# Mutating a minibinder against an IS110-family transposase

The target is a transposase IS116/IS110/IS902 family protein from the Terrabacteria group.

Target sequence: MRAKCRLMLALVRQLEVVQEQIAAYDEEINRLFQQHSDSRIFASLPGAAGRLAPRLLAEWGDDRERYEKATVVQALAGTSPVLFQSGKYRFTRQRRSCVKPFRRAMHLFAFQSIRQVSWAEEYYDTKRSQGKTHHEALRALANIWVRIIFAMWKNRTCYDEATFLTARARHLSRVA

Starting binder: DEVERMIMRGREKMMRRLRDVEDDAADDGDGDDSEDSKTLRKIKIAIVFQDFLEHLREILKWAA

Modelled complex:
């Protein structure tokens, strides 16, 4: 009994130290994020908050010449299901190790956006009513967000919902 | 044991991600914006360490 109690206390102490270090890195990441000139772009995203905005910046980078089109980023982020899985991108081996964090960040942001943005909730609900699973609907929504963020990142502009809704309404009237 | 394998796999992933950050900085043709590039590299490194710490936290919760 005493040996098992000592083990549990050691595990609790280790967990406490790990949690403290995670919080310290949160603070450092946000401090560094505020120093980067692109921080205002990613901070403007609805629902990104202090945790996702720096992670999105880290995945997108600041080299605007790296990606020619949003479809390249969609494939890299894994929001385009078939093309991404079958294709090998021409980047270094580091790009393959970065793909999963990019996909996770976009997925989490898409999920948060449902609660913050009416058009995102409507899009998600429409996909669910069409028989899509929760995961399928979020992936489709994330794919839209990649296009939006790509435009913001390329043009160094902040998220403007009115501008997006205007462009979306124009697109829908053209298709209809 | 399984716990040890889980920790070592996470550490290997962390080390690989750190190497990738270092190699990307070395191959960077973006020498014109060294201040933002330095900050971005620091953010990437900090995130890699935080991700490993979160992995370790989940392992410790599972073991408890």
């Amino acid at each position: 009994m005493r040996a098992k109690c000592r083990l549990m206390l050691a595990l609790v102490r280790q967990l406490e130290v790990v949690q403290e270090q995670i919080a310290a890195y949160d603070e450092e990441i946000n401090r560094l994020f505020q120093q980067h000139s692109d921080s205002r772009i990613f901070a403007s995203l609805p629902g990104a908050a202090g945790r996702l905005a720096p992670r999105l910046l880290a995945e997108w980078g600041d080299d605007r010449e790296r990606y020619e089109k949003a479809t390249v980023v969609q494939a890299l982020a894994g929001t385009s299901p078939v093309l991404f899985q079958s294709g090998k991108y021409r980047f270094t081996r580091q790009r393959r190790s970065c793909v999963k964090p990019f996909r996770r960040a976009m997925h989490l942001f898409a999920f948060q956006s449902i609660r913050q943005v009416s058009w995102a909730e409507e899009y998600y609900d429409t996909k669910r009513s069409q028989g899509k699973t929760h995961h399928e609907a979020l992936r489709a929504l994330a794919n839209i967000w990649v296009r939006i963020i790509f435009a913001m990142w390329k043009n160094r502009t902040c998220y403007d919902e009115a501008t997006f809704l205007t462009a979306r309404a124009r697109h829908l009237s053209r298709v209809a | 044991d399984e716990v040890e394998r889980m920790i070592m796999r996470g550490r290997e992933k962390m080390m690989r991600r750190l190497r990738d950050v270092e190699d990307d900085a070395a191959d960077d043709g973006d020498g014109d914006d060294s201040e933002d590039s330095k900050t971005l590299r620091k953010i990437k490194i900090a995130i890699v360490f935080q991700d490993f710490l979160e992995h370790l936290r989940e392992i410790l919760k599972w073991a408890a």

All structures and binding effects here come from computation, not measurement.

## Mutant 1

Glutamine in place of the binder's Arg19, alanine in place of Asp20 and leucine in place of Glu54 leave the prediction about level. Leu54 still lies against target Ile22 but cannot keep the salt bridge to target Arg51, and Ala20 gives up a hydrogen bond to target Ser97. Neither polar link seems essential. The starting design remains the baseline.

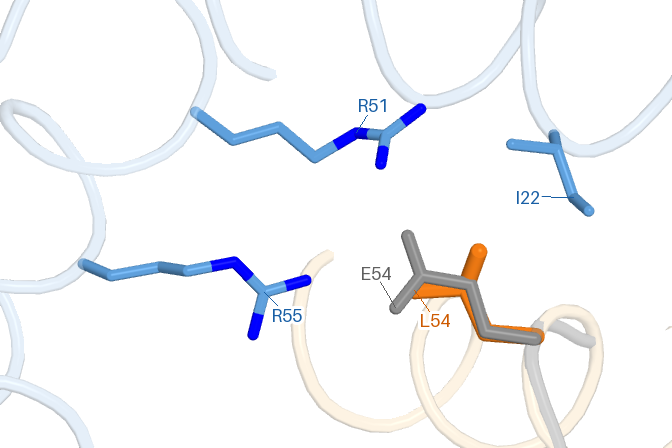
Leucine (orange) in place of Glu54 (gray), with target Ile22, Arg51 and Arg55 in blue. Dashes in these pictures mark polar contacts in a single prediction; some don't hold up in repeat predictions, and the text doesn't count them.

## Mutant 2

With isoleucine in place of Arg17, arginine in place of Asp30 and methionine in place of Ile43, the binder underperforms in silico. Met43 keeps target Leu32 and also reaches Phe33, Pro54 and Leu57, while Ile17 loses a faint touch on target Pro101. The contacts don't explain the setback, and wider packing evidently guarantees nothing.

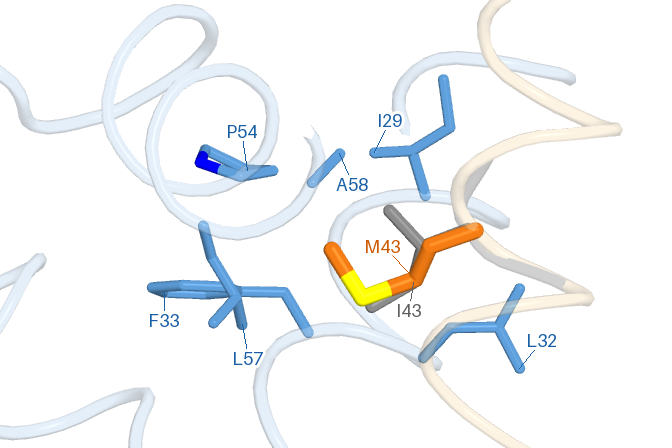
Methionine in place of Ile43, with target Leu32, Phe33, Pro54 and Leu57.

## Mutant 3

Glutamate in place of Gln50, lysine in place of Leu53 and aspartate in place of Glu54 make no real difference to the calculation. Glu50 forms salt bridges with target Arg51 and Arg55 but sits close to the target's negative Asp26, so attraction and repulsion may cancel. Lys53 preserves leucine's packing and adds a hydrogen bond to target Gln21.

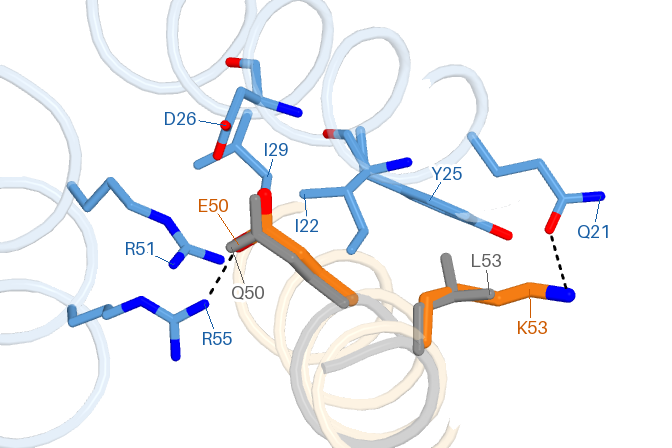
Glutamate in place of Gln50 and lysine in place of Leu53, with target Gln21, Asp26, Arg51 and Arg55.

## Mutant 4

This mutant has threonine in place of Val3, lysine in place of Phe49, leucine in place of Glu54 and methionine in place of Ala64, and it comes out ahead in the prediction. Where Ala64 only grazes target Met8 and Leu11, the longer methionine settles against both. Lys49 keeps the contact with target Tyr25, Leu54 again drops its salt bridge, and Thr3 is off the interface.

Covering that hydrophobic patch with Met64 is a plausible reason, though no mutation is isolated. All four enter the baseline.

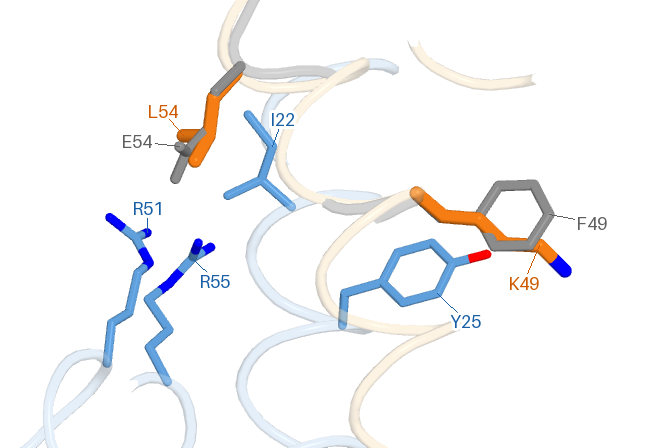
Leucine in place of Glu54 and lysine in place of Phe49, with target Ile22, Tyr25 and Arg51.

## Mutant 5

Glutamine in place of Arg19, with valine in place of both Ile45 and Ile47, ties with the new baseline in silico. Only position 47 has steady contacts, and valine still meets target Ile29 and Arg55, so a slightly smaller hydrophobic side chain appears sufficient.

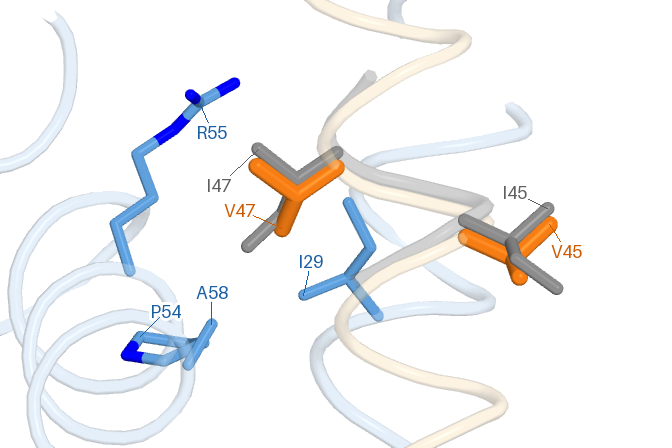
Valine in place of Ile47 and Ile45, with target Ile29 and Arg55.

## Mutant 6

Alanine in place of Asp32, threonine in place of Ser34 and valine in place of Ile47 leave predicted binding essentially unchanged. Val47 packs as before. Ala32 removes a negative charge near target Asp62, a repulsion that probably costs little in a loop.

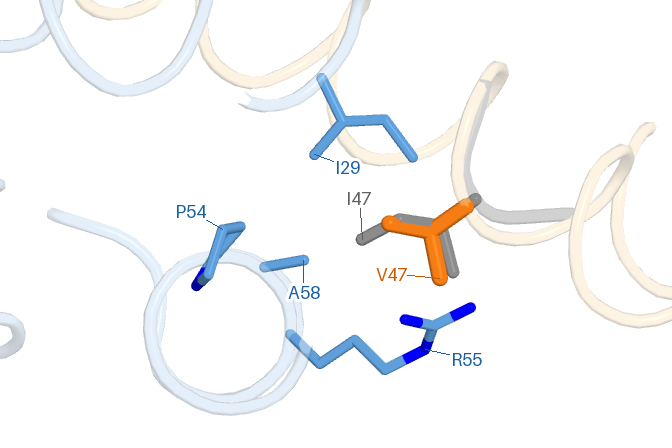
Valine in place of Ile47, with target Ile29, Pro54, Arg55 and Ala58.

## Mutant 7

Tryptophan in place of Arg17, asparagine in place of Asp27, glycine in place of Gln50 and alanine in place of Leu60 are predicted to destabilize the complex severely. Gln50 hydrogen-bonds to the target's Asp26, Arg55 and Ile22 backbone while resting against Tyr25 and Ile29. Glycine keeps almost none of this and also tends to weaken helices, making it a likely contributor. Ala60 meanwhile gives up most of the contact with target Gln14 and Leu15.

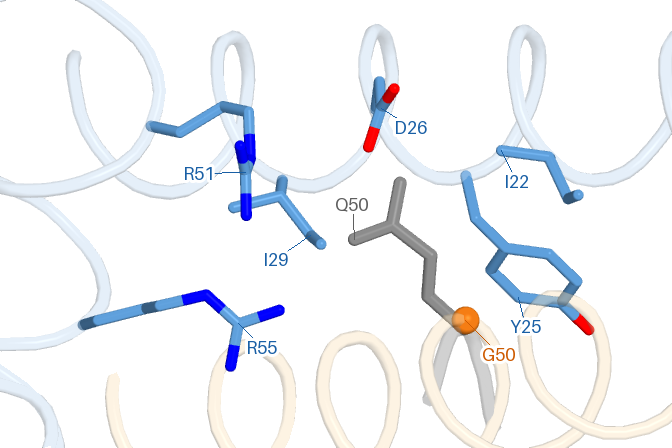
Glycine in place of Gln50, with target Ile22, Tyr25, Asp26 and Arg55.

## Mutant 8

Carrying isoleucine in place of Asp24, arginine in place of Ser37, aspartate in place of Lys44 and leucine in place of Asp51, this mutant is disfavored by the calculation. Target Arg55 loses its salt bridge with binder Asp51 and its hydrogen bond with binder Gln50, and Asp44 hardly reaches target Ala58. Leaving that arginine without its partners may outweigh the new salt bridge from Arg37 to target Asp62.

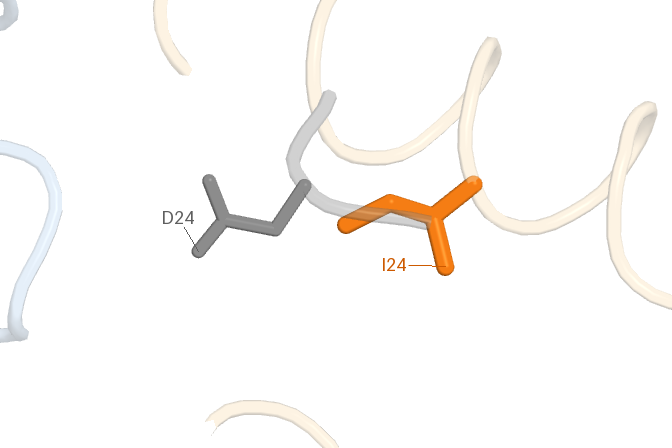
Isoleucine in place of Asp24, with the old binder overlaid on the new pose and no target residue near enough to draw.

## Mutant 9

Isoleucine in place of Leu40, threonine in place of Lys42, isoleucine in place of Asp51 and glutamate in place of Met64 put the binder far behind in the prediction. Target Arg55 again loses both polar partners, and the charged Glu64 abandons target Met8 and Leu11. Both mismatches plausibly hurt, even though Ile40 adds contacts with target His36 and Asp62 and Thr42 stays on target Leu32.

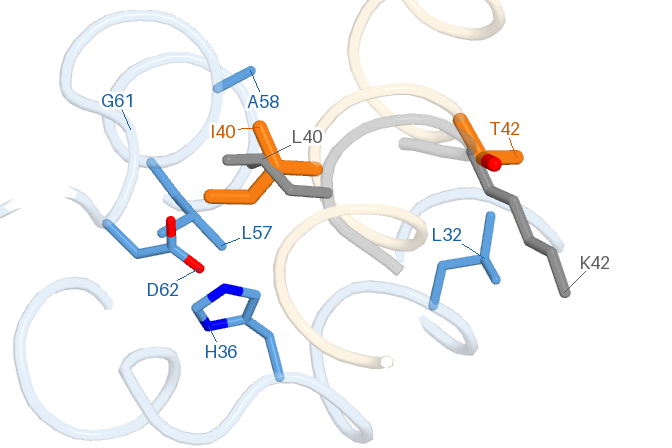
Isoleucine in place of Leu40 and threonine in place of Lys42, with target Leu32, His36, Leu57 and Asp62.

## Mutant 10

Here the binder takes arginine in place of Asp28, leucine in place of Ile43, aspartate in place of Lys44 and phenylalanine in place of Leu60, and the calculation shows no clear preference. Leu43 extends beyond target Leu32 to Ile29, Pro54, Leu57 and Ala58, and Phe60 adds target Val18. Asp44 pairs with target Arg95 but approaches target Glu59, while Arg28 lands beside target Arg93. Those like charges may offset the added packing.

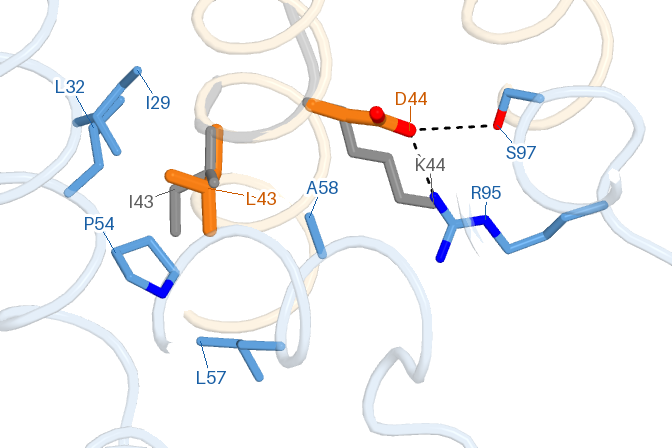
Leucine in place of Ile43 and aspartate in place of Lys44, with target Leu32, Leu57, Ala58 and Arg95.

## Mutant 11

Leucine in place of Asp27, alanine in place of Ser37 and valine in place of Arg57 perform on par with the baseline in silico. Val57 keeps target Leu15 and trades target Ile22 for Val18. It loses a hydrogen bond to target Gln19 but also removes a positive charge near target Arg51, perhaps an even exchange.

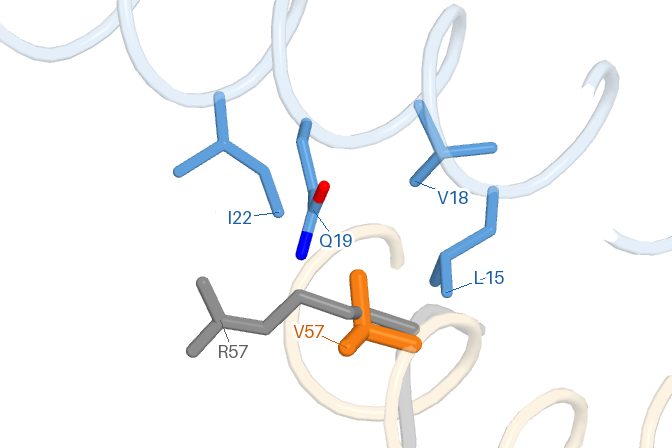
Valine in place of Arg57, with target Leu15, Val18, Gln19 and Ile22.

## Mutant 12

With alanine in place of Glu12, glutamate in place of Leu54, leucine in place of Ala63 and alanine in place of Met64, predicted stability holds steady. Ala64 largely lets go of target Met8 and Leu11, but Leu63 now covers the latter and Glu54 regains its salt bridge to target Arg51. These gains may compensate for the missing methionine.

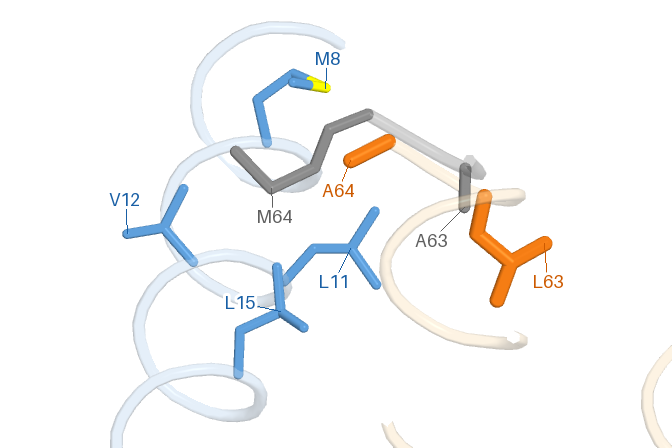
Alanine in place of Met64 and leucine in place of Ala63, with target Met8 and Leu11.

## Mutant 13

Alanine in place of each of Asp27, Asp28 and Gly31 is neutral in the calculation. The only contact lost is the salt bridge from Asp28 to target Arg66. It also disappears in mutants that leave Asp28 alone, which suggests a marginal interaction.

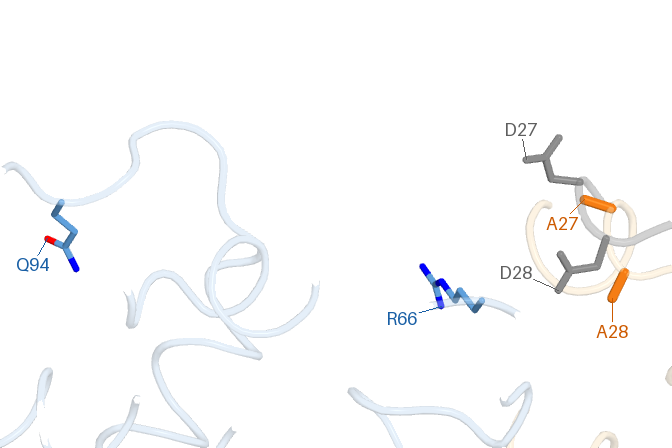
Alanine in place of Asp28 and Asp27, with target Arg66 and Gln94.

## Mutant 14

Methionine in place of Ile47, with alanine in place of both Leu53 and Leu60, comes out about even in the prediction. The alanines shed most of the leucines' packing along the target helix from Gln14 to Tyr25, while Met47 adds target Pro54 and Ala58. Either methionine compensates or these leucines matter less than their contacts suggest. Gln50 also loses its hydrogen bond to target Arg55, so that loss alone probably doesn't explain mutants 8 and 9.

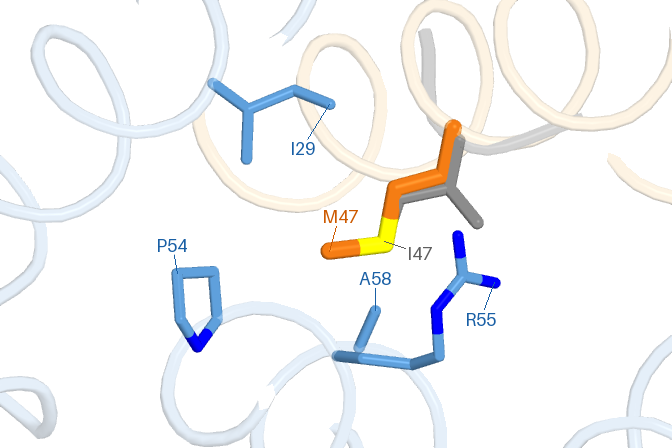
Methionine in place of Ile47, with target Ile29, Pro54, Arg55 and Ala58.

## Mutant 15

Methionine in place of Lys42, phenylalanine in place of Lys44, aspartate in place of Ile47 and asparagine in place of Leu60 are strongly disfavored by the calculation. Asp47 gains salt bridges to target Arg51 and Arg55, but leaves target Ile29 and sits near target Glu59. Isoleucine, valine and methionine are all tolerated here, so the cost may lie in stripping water from a charge at a hydrophobic site. Asn60 also loosens contact with target Gln14 and Leu15, whereas positions 42 and 44 keep their partners.

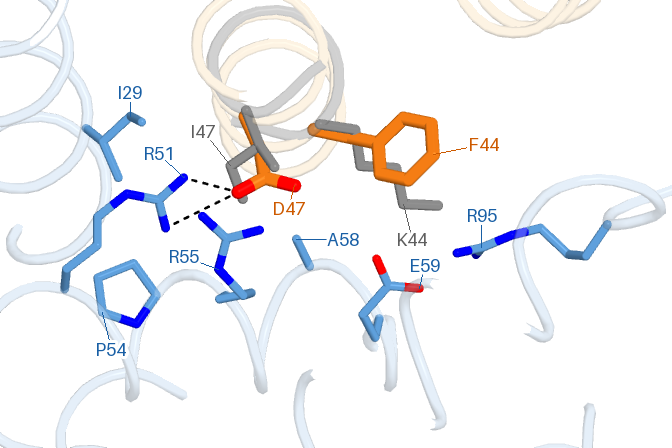
Aspartate in place of Ile47 and phenylalanine in place of Lys44, with target Ile29, Arg51, Arg55, Ala58 and Glu59.

## Mutant 16

Given valine in place of Arg17, isoleucine in place of Lys42 and tryptophan in place of Leu60, the binder underperforms in silico. Trp60 shifts from target Gln14 toward Leu11 and hydrogen-bonds to its backbone, but binder Leu56 loses target Val18 and binder Lys61 loses target Leu15. The bulky ring may disturb its neighbors, although the other two mutations could also be responsible.

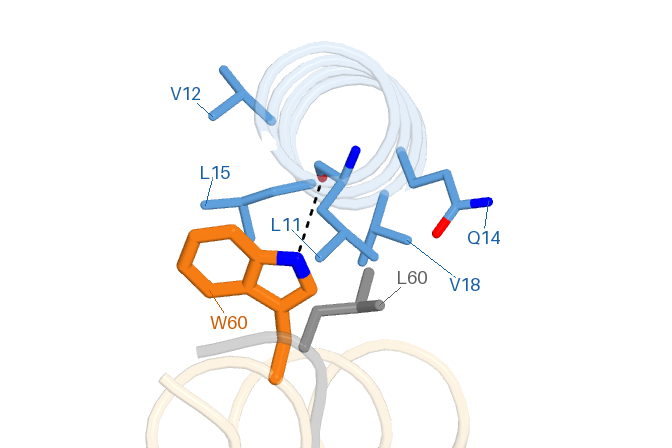
Tryptophan in place of Leu60, with target Leu11, Gln14, Leu15 and Val18.

## Mutant 17

Glycine in place of Asp27, serine in place of Gln50, arginine in place of Leu54 and alanine in place of Leu56 roughly match the baseline in the prediction. Ser50 loses glutamine's hydrogen bonds, and Ala56 leaves target Val18. Arg54, however, forms a salt bridge with target Asp26 and may take over part of Gln50's role. Glutamine is thus replaceable in this setting.

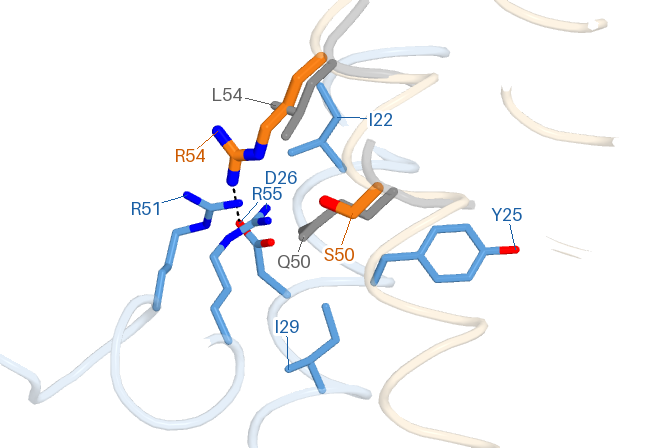
Serine in place of Gln50 and arginine in place of Leu54, with target Ile22, Asp26 and Arg51.

## Mutant 18

Tyrosine in place of Asp28, threonine in place of Asp36 and valine in place of Arg57 are neither favored nor disfavored by the calculation. Thr36 stays against target His36 and loses the hydrogen bonds to target Ser37, possibly balanced by less repulsion from target Asp62. Val57 again rests on target Leu15 and Val18.

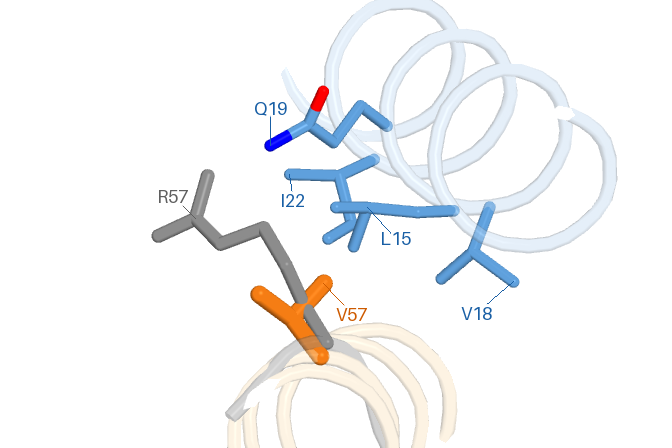
Valine in place of Arg57, with target Leu15, Val18, Gln19 and Ile22.

## Mutant 19

Alanine in place of Asp20, proline in place of Asp30 and tyrosine in place of Arg41 are predicted to stabilize the complex. None of the new residues holds a steady target contact, and Ala20 gives up target Ser97, so the contacts offer little explanation. Proline may stiffen the binder's loop, and binder Arg57 no longer sits close to target Arg51, but neither is an established cause. All three mutations are kept.

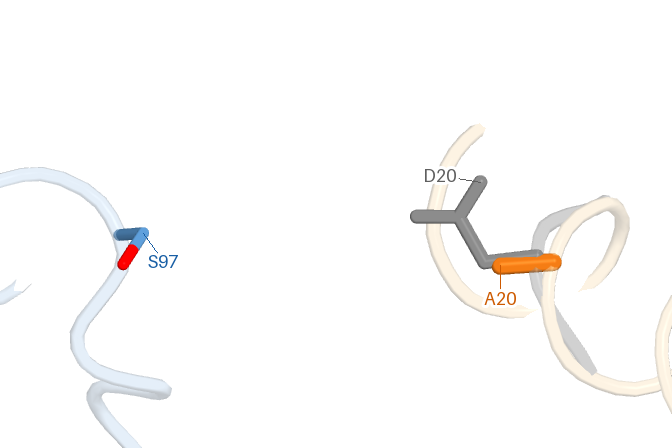
Alanine in place of Asp20, with target Ser97.

## The resulting design

The best design is mutant 19, which includes the mutations of mutant 4. It comes out ahead of the starting binder in the prediction, with a confidently modelled interface.

Final sequence: DETERMIMRGREKMMRRLRAVEDDAADDGPGDDSEDSKTLYKIKIAIVKQDFLLHLREILKWAM

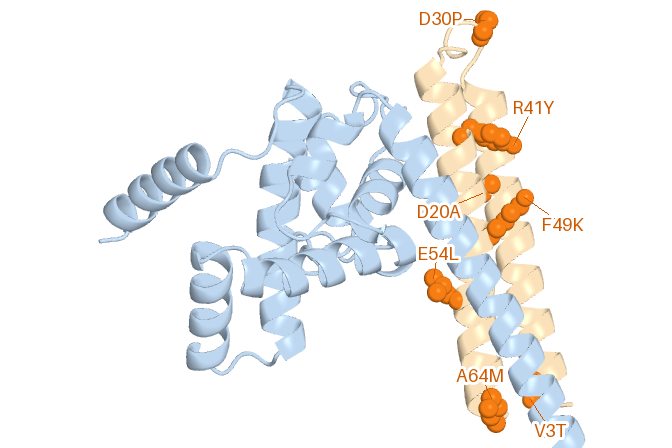
The whole final complex, with the target pale blue, the binder pale orange and side chains that differ from the start as orange spheres.

## What this target wants from a binder

The predictions favor an interface carried by the binder's second helix. Leu40, Ile43, Ala46 and Ile47 cover the target surface around Ile29, Leu32 and Leu57. Further along, binder Leu53, Leu54, Leu56 and Leu60 follow target Leu15, Val18, Ile22 and Tyr25, and binder Met64 reaches target Met8, Leu11 and Val12.

Because mutations come in groups, preferences at single positions are inferences. The calculation appears to favor a hydrophobic side chain at binder position 47, aspartate at 51 facing target Arg55, and a sizable nonpolar residue at 64 or perhaps 63. Position 50 suits a polar residue, with glutamate and serine tolerated alongside other mutations. Positions 54 and 57 accept charged or nonpolar side chains, and 60 accepts leucine or phenylalanine.

The largest predicted losses accompany glycine at 50, aspartate at 47, and loss of Asp51 combined with glutamate at 64. Methionine at 43 and tryptophan or asparagine at 60 also warrant caution. So does replacing binder Arg17 or Lys42, since every such mutant falls behind, though their own contacts don't show why. Extra contacts or salt bridges alone do not reliably improve the prediction.